Q: The target is a DUF892 family protein from an Actinomycetes bacterium: MHLAHYLTLLQTAERDLASALRAVAEAHHEEPAVQDTARLTAGWADEHAERLQAFVDRYAPLAPDAPEELHVDLFRGPRTGGLAYLRDLHDLVLQATTCDVSWTLVGQAAKGARDEELTAAVRACDGETGRTLAWLTTLLKTSATQALVVA

The starting minibinder is: MEELLKLVEKLGVLDEDDYGSFMIFASYMSAILAIAAGRGSEERLRYWREYLKRNKPTILRKAEKFLRLFEDKSEEVAEAIRRIIEEIKKV

Predicted structure:
Amino acid sequence: MHLAHYLTLLQTAERDLASALRAVAEAHHEEPAVQDTARLTAGWADEHAERLQAFVDRYAPLAPDAPEELHVDLFRGPRTGGLAYLRDLHDLVLQATTCDVSWTLVGQAAKGARDEELTAAVRACDGETGRTLAWLTTLLKTSATQALVVA
Amino acid sequence: MEELLKLVEKLGVLDEDDYGSFMIFASYMSAILAIAAGRGSEERLRYWREYLKRNKPTILRKAEKFLRLFEDKSEEVAEAIRRIIEEIKKV
């Protein structure tokens, strides 16, 4: 079942999102709008990755040979320069989006596999991922005029 | 902060766009309360104080918007927002 590979992909993406949220908050310590919410949402992403471990283990014996590389490198650390804050938020939106899409796909697969525990985990984690994406998208929008027009 | 966000979500007052805006406001609330309590390095609190002074009118507009949305729905949320309005005036 290729679901085994997608569970690992999603777990890695959640860990990467948590790391990036914390890195962006630290790099932009003068921006209070990102501070505690980035730490909270990074905590959610860590909890999601932890919660996935049981399902990664469950499906690992069913994994075929990997069909191709599924990994995409969406964040290479905080940026510098005049657009650093906006571009860091942009990178975070892309990371949160890939998590949200992956939860949707895992959710469909969980229903098809009749895995009620995984379906429940998806419902719990997808909601928080959606809230993270909504927050980052709104923060990106409110930062755009200052970064692209005024600065 | 997490308990406030769970309560706000449960009340069902905010659409998705307003929930994203409220999460930003919650970060401002957390920063304002940290300044009032002296929680953080002296340098970080100085940066946040300066930021909040510059952005006070915008933060107050957001606070007043959310206060009106919640004042007839939850006294707990409304009281939290009123406290923030009082605290930011001191910044």

A: Every structure and binding effect discussed here is computed, not measured.

Q: The first round is Y19W. The binder's Tyr19, in helix 2, rests against target Arg131. True or false: the variant and the starting design are predicted to bind about equally?

A: False; the variant is predicted to bind better and becomes the parent, the design that further replacements build on. Trp19 still lies against Arg131, and its broader ring probably covers the arginine more fully. Binder Leu5 also gains contact with target Trp44, while binder Ser27 loses a hydrogen bond to the backbone of target Thr37.

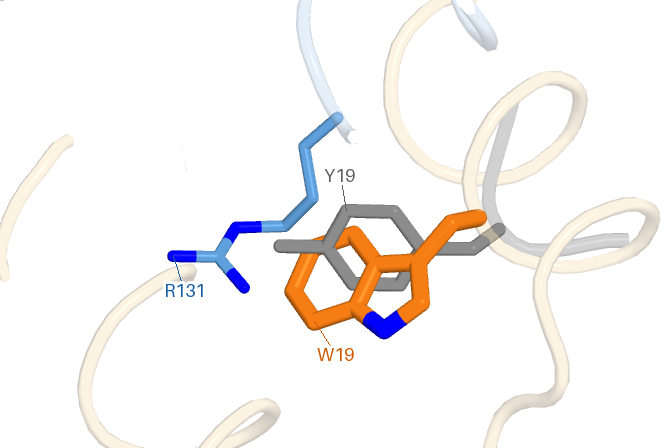
Y19W beside target Arg131, with the old side chain in gray, the new one in orange and the target in blue. Here and below, any dashes link polar atoms that lie close in one sampled model; some don't hold up in repeat predictions, and the text doesn't count them.

Q: Next is L5K+S27R+R44Y. Binder Leu5 touches target Trp44, binder Ser27 hydrogen-bonds to target Ala33 and Thr37, and binder Arg44 sits near the like-charged target Arg39. Upgrade or downgrade?

A: A large predicted downgrade, with no reliable pose from which to read contacts. Lysine may suit the aromatic surface poorly, or arginine may crowd the serine's site, but no single replacement can be blamed.

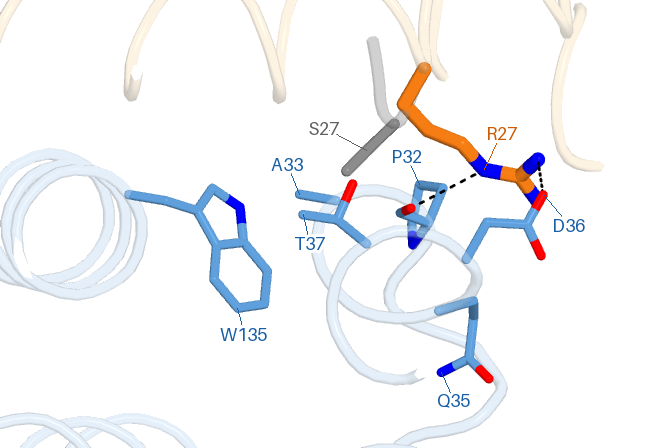
S27R with target Pro32, Ala33, Asp36 and Thr37.

Q: Take M23H+I24V+Y28A, all in helix 2. Met23 contacts the target's Thr37, Trp44, Arg131 and Trp135, Ile24 its Thr138 and Leu139, and Tyr28 its Ala33. What is the expected outcome?

A: Binding is likely much impaired relative to the parent, and the pose is again uncertain. Making one side chain polar and shrinking two others plausibly removes too much nonpolar packing.

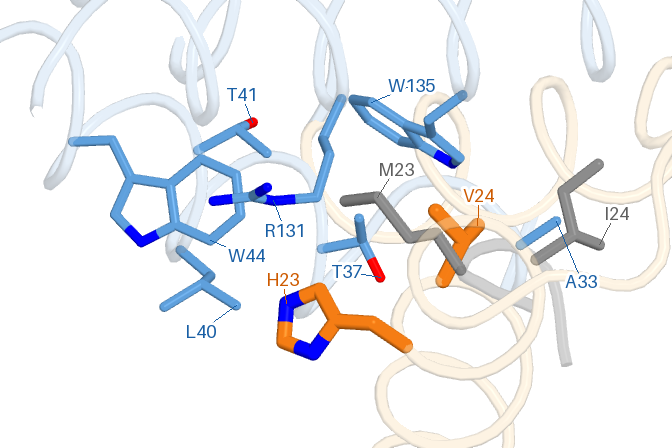
M23H and I24V laid onto the parent's pose, near target Thr37, Trp44, Arg131 and Trp135.

Q: In M1F, the binder's first residue, which lies across target Asp36, Thr37 and Leu40, becomes aromatic. Is the variant going to bind worse?

A: Yes, far worse in the prediction. Phe1 touches the same residues, but binder Leu5 leaves target Trp44 and binder Glu9 stops packing against target Arg131. The rigid ring may fit less well than flexible methionine and displace helix 1.

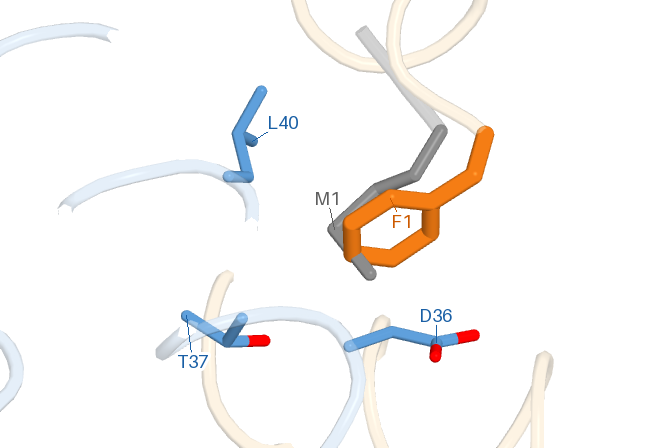
M1F against target Asp36, Thr37 and Leu40.

Q: Now G20H+I24F+S27A. Binder Gly20 only grazes target Ala134, Trp135 and Thr138, Ile24 meets target Thr138 and Leu139, and Ser27 bonds to target Ala33 and Thr37. Does the variant lose or gain affinity?

A: Neither is predicted, so the parent stays. The binder shifts: His20 meets the target's Gly130, Arg131 and Ala134, Phe24 its Ala134 and Thr138, and Ala27 its Thr138. Binder Glu9 gains a hydrogen bond to target Trp44, while binder Met1 and Glu2 leave target Leu40. Gains and losses seem to cancel.

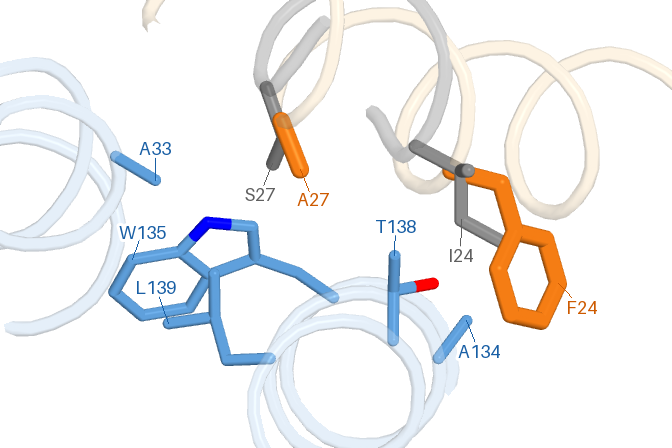
S27A and I24F near target Ala33, Ala134, Thr138 and Leu139, with the old binder laid onto the new pose.

Q: Binder Ser30, in helix 2, packs against target Asp36 and hydrogen-bonds to it. Before I order S30H, does it hurt binding?

A: Yes, predicted binding suffers. His30 keeps both interactions, but binder Met1 loses target Leu40 and binder Glu9 no longer packs against target Arg131. The bulkier side chain may make its bond at the expense of helix 1's fit.

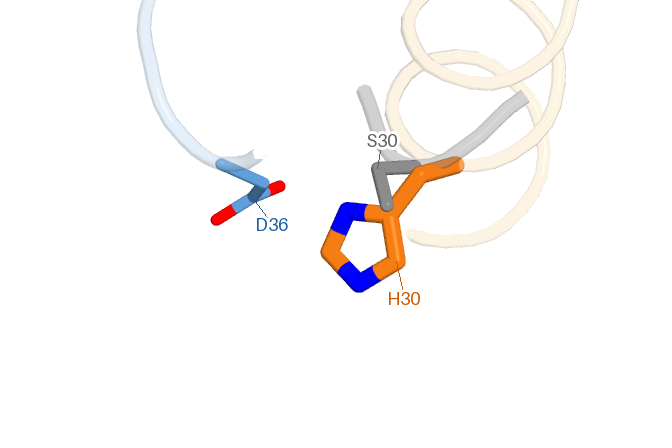
S30H beside target Asp36.

Q: E2K reverses the charge of binder Glu2, which touches target Leu40 from helix 1. True or false: variant and parent bind about equally?

A: True, about equally in the prediction, and the parent stays. Lys2 keeps the Leu40 contact and adds a salt bridge to target Glu47. That pair may be worth little because water competes for both charges.

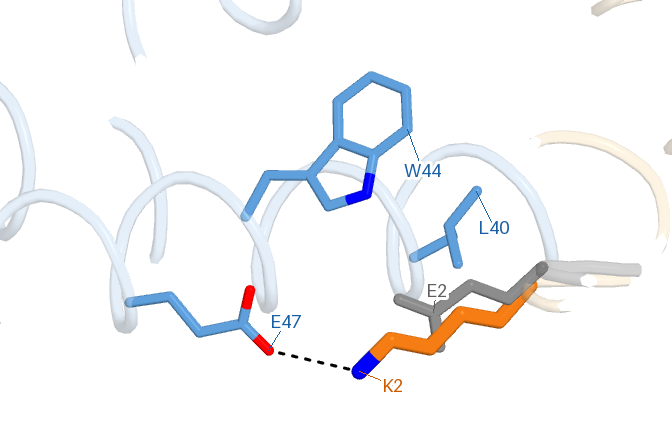
E2K with target Leu40, Trp44 and Glu47.

Q: G20A adds a methyl group where binder Gly20 skims target Ala134, Trp135 and Thr138. Upgrade or downgrade?

A: A predicted downgrade. Ala20 touches Ala134, but binder Met1 loses target Thr37 and Leu40, and binder Leu5 loses target Trp44. There seems to be little room here in the parent's pose; histidine was accommodated alongside other replacements and with a shifted binder.

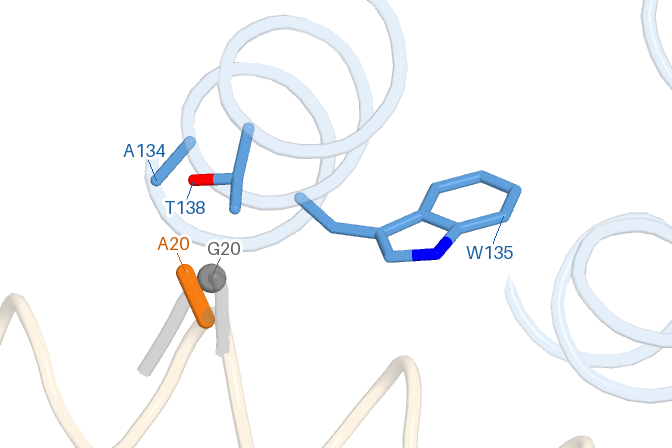
G20A facing target Ala134, Trp135 and Thr138.

Q: What is expected of S27A alone? Binder Ser27 rests on target Ala33 and hydrogen-bonds to its backbone and to target Thr37.

A: Binding is likely impaired relative to the parent. Ala27 still touches Ala33 but makes neither bond. Binder Ser30 stops packing against target Asp36, and binder Trp48 loses its hold on target His29 and Glu30. Alanine may keep most of serine's bulk without the bonds that compensate for it.

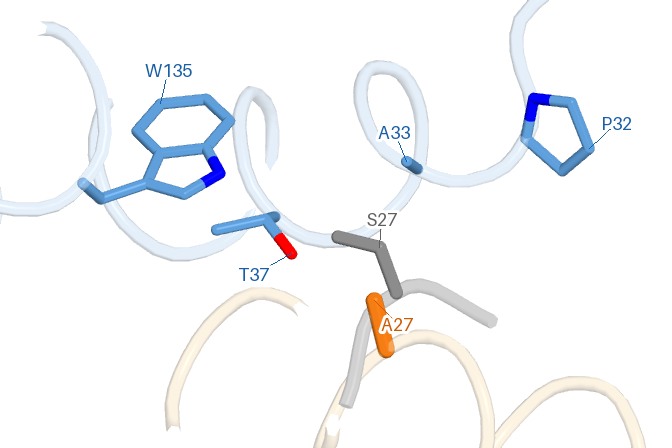
S27A among target Pro32, Ala33, Thr37 and Trp135.

Q: S27G removes that same side chain, bonded to target Ala33 and Thr37, altogether. Is it going to bind worse?

A: No, it is predicted to bind better and becomes the parent. Gly27 only brushes target Pro32, Ala33 and Thr37. Binder Ala31 now reaches Pro32, binder Tyr51 hydrogen-bonds to target Glu31, and binder Arg44 moves away from target Arg39. Having no side chain probably lets the surfaces settle closer, which outweighs the lost bonds.

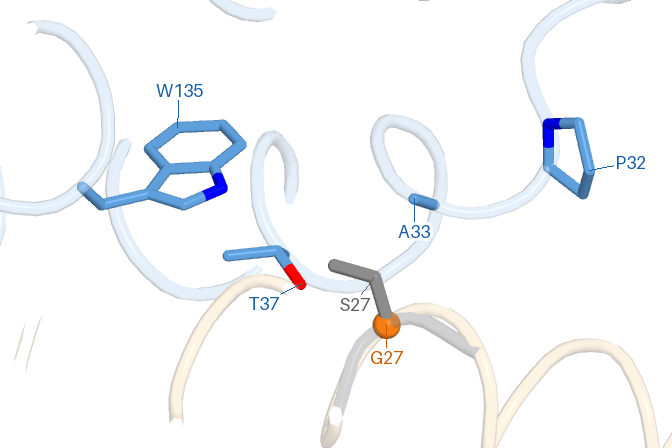
S27G among target Pro32, Ala33, Thr37 and Trp135.

Q: Consider M1R+S30Q+W48Y. Binder Met1 covers target Asp36, Thr37 and Leu40, and Ser30 bonds to Asp36. Trp48, in helix 3, touches target Pro32 and Gln35 and bonds to the backbone of target His29. Is affinity lost or gained?

A: It is predicted to drop sharply. Arg1 bonds to Thr37, Gln30 touches Asp36 without bonding, and Tyr48 bonds to Asp36 instead of His29. Binder Arg44 also forms a salt bridge with Asp36, though it nears target Arg39 again. Meanwhile binder Leu5, Met23 and Tyr28 lose target Leu40, Arg131 and Ala33, respectively. The new polar links apparently cannot repay the lost packing, though the replacements' separate roles are unresolved.

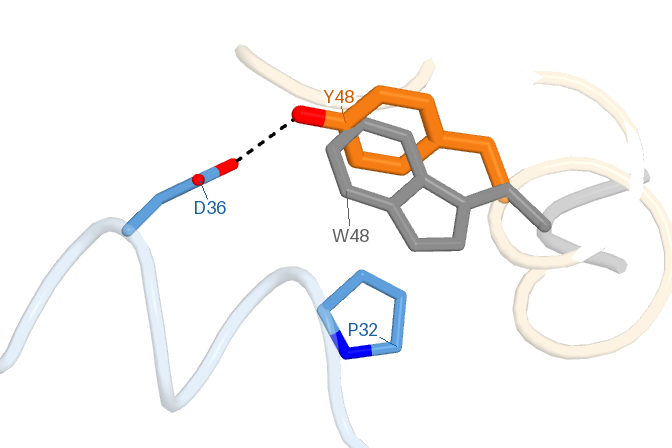
W48Y near target Pro32 and Asp36, with the old binder laid onto the new pose.

Q: Binder Met23 nestles against target Trp44, Arg131 and Trp135. Would M23W hurt binding?

A: Yes, binding is expected to suffer. Trp23 keeps those neighbors and adds target Thr41, and binder Glu2 bonds to target Trp44. However, binder Leu5 loses target Leu40 and Trp44, so the large ring probably wedges helix 1 away.

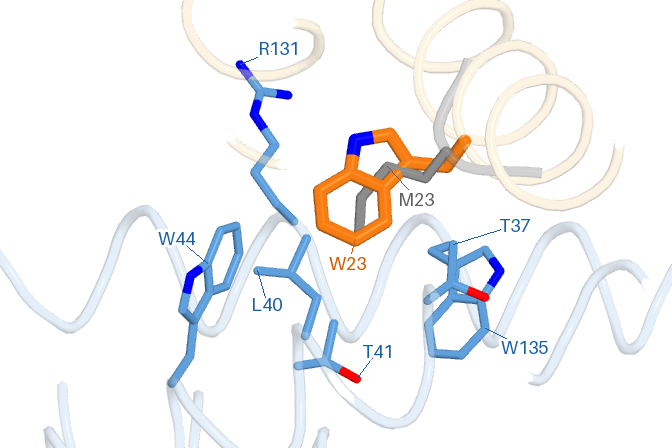
M23W with target Thr41, Trp44, Arg131 and Trp135.

Q: W48D+N55K+L69I changes helix 3. Binder Trp48 contacts target His29, Pro32 and Gln35, while Asn55 and Leu69 have no lasting target contact. True or false: variant and parent bind about equally?

A: False; the variant is predicted to bind better, and all three replacements pass into the parent. Asp48 touches only Pro32, and Lys55 and Ile69 make no stable contact. Binder Arg44 takes over the bond to the His29 backbone, binder Tyr47 bonds to the backbone of target Glu30, and binder Tyr51 packs against target Glu31, although binder Ala31 leaves Pro32. Removing the big ring may let helix 3 settle against this loop, but the other two replacements could contribute.

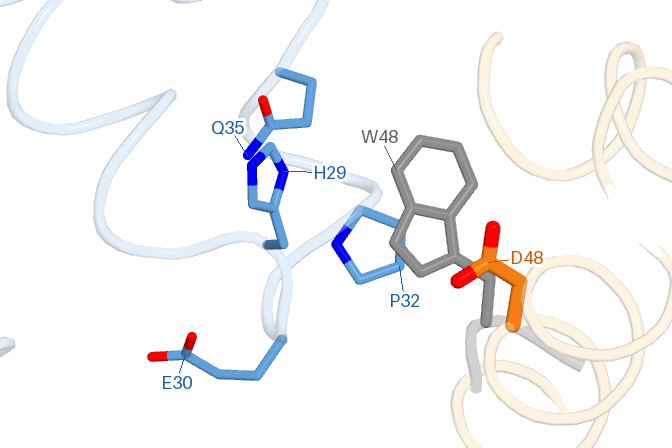
W48D near target His29, Glu30, Pro32 and Gln35.

Q: Next is E16K+G27P+Y47F. Binder Glu16 grazes target Ala134, Gly27 grazes target Ala33 and Thr37, and Tyr47 lies on target Glu30 and bonds to its backbone. Upgrade or downgrade?

A: A large predicted downgrade. Lys16 remains peripheral, Pro27 presses on Ala33, and Phe47 touches target Glu30 and Pro32 without the bond. Binder Met23 gains a backbone bond to Thr37, but binder Met1 leaves target Asp36 and Thr37, and binder Ser30 loses its bond to Asp36. Proline distorting helix 2 and the missing tyrosine hydroxyl are both plausible causes.

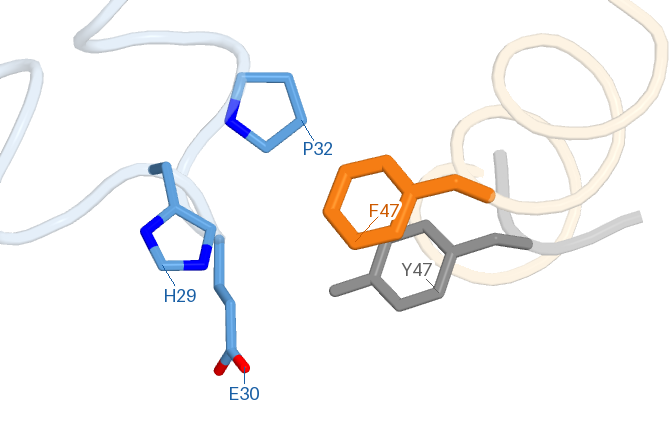
Y47F near target His29, Glu30 and Pro32, with the old binder laid onto the new pose.

Q: What is expected of M1K, with binder Met1 still lying across target Asp36, Thr37 and Leu40?

A: Binding is likely much impaired relative to the parent. Lys1 forms a salt bridge with Asp36, bonds to Thr37 and touches Leu40, so the contacts alone do not explain the drop. Together with the phenylalanine and arginine variants, it suggests the site prefers a side chain that is both flexible and uncharged.

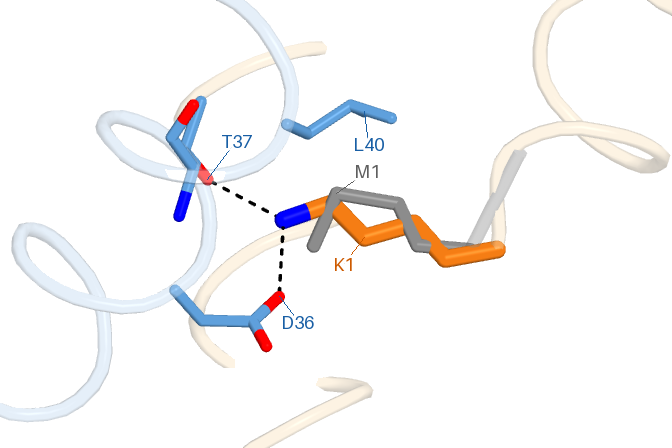
M1K against target Asp36, Thr37 and Leu40.

Q: Binder Tyr28, in helix 2, rests on target Ala33. Is Y28I going to bind worse?

A: Yes, the prediction is far worse. Ile28 still touches Ala33, but binder Tyr47 loses its bond to target Glu30, and binder Tyr51 loses both bond and packing with target Glu31. The ring at 28 may help hold helix 3 against the target's loop.

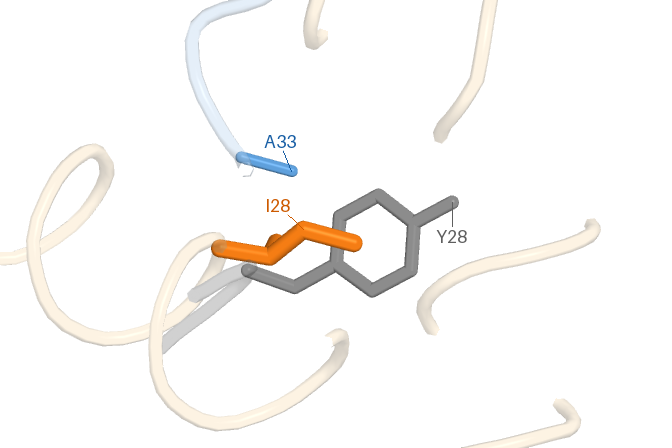
Y28I beside target Ala33.

Q: Which design is best overall?

A: The one carrying Y19W+S27G+W48D+N55K+L69I, predicted to bind far better than the start and with a confidently modelled interface: MEELLKLVEKLGVLDEDDWGSFMIFAGYMSAILAIAAGRGSEERLRYDREYLKRKKPTILRKAEKFLRIFEDKSEEVAEAIRRIIEEIKKV

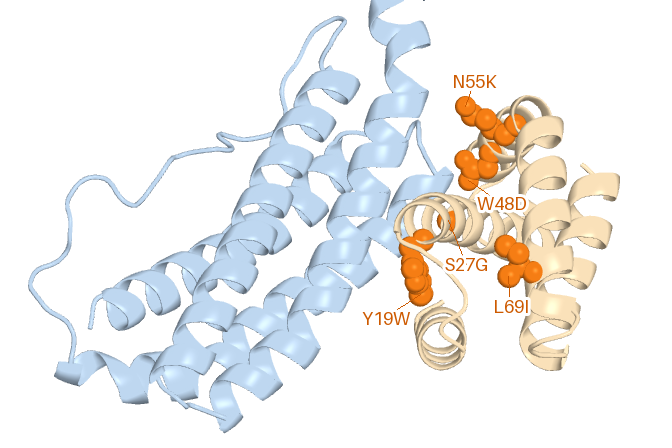
The final complex, with the target in pale blue, the binder in pale orange and side chains that differ from the start as orange spheres.

Q: What does this target want from a binder?

A: The predictions favor flexible nonpolar side chains on the target's Leu40, Trp44 and Trp135, supplied by binder Met1, Leu5 and Met23, with Ile24 on target Thr138 and Leu139. Target Arg131 suits a broad ring, binder Trp19, and a salt bridge from binder Glu9.

They also favor small residues where the helices meet: glycine at binder positions 20 and 27, and Ser30 bonding to target Asp36. Binder Tyr28 covers target Ala33, while binder Arg44, Tyr47 and Tyr51 hydrogen-bond to the target's His29 to Glu31 loop. Aspartate at binder position 48 fits there, though it is supported only in combination, and position 2 tolerates either charge.

They disfavor a ring or a positive charge at position 1, extra bulk at 23 or 30, alanine alone at 20 or 27, and loss of the ring at 28. An added contact or salt bridge is no assurance of better predicted binding, especially when it loosens packing elsewhere.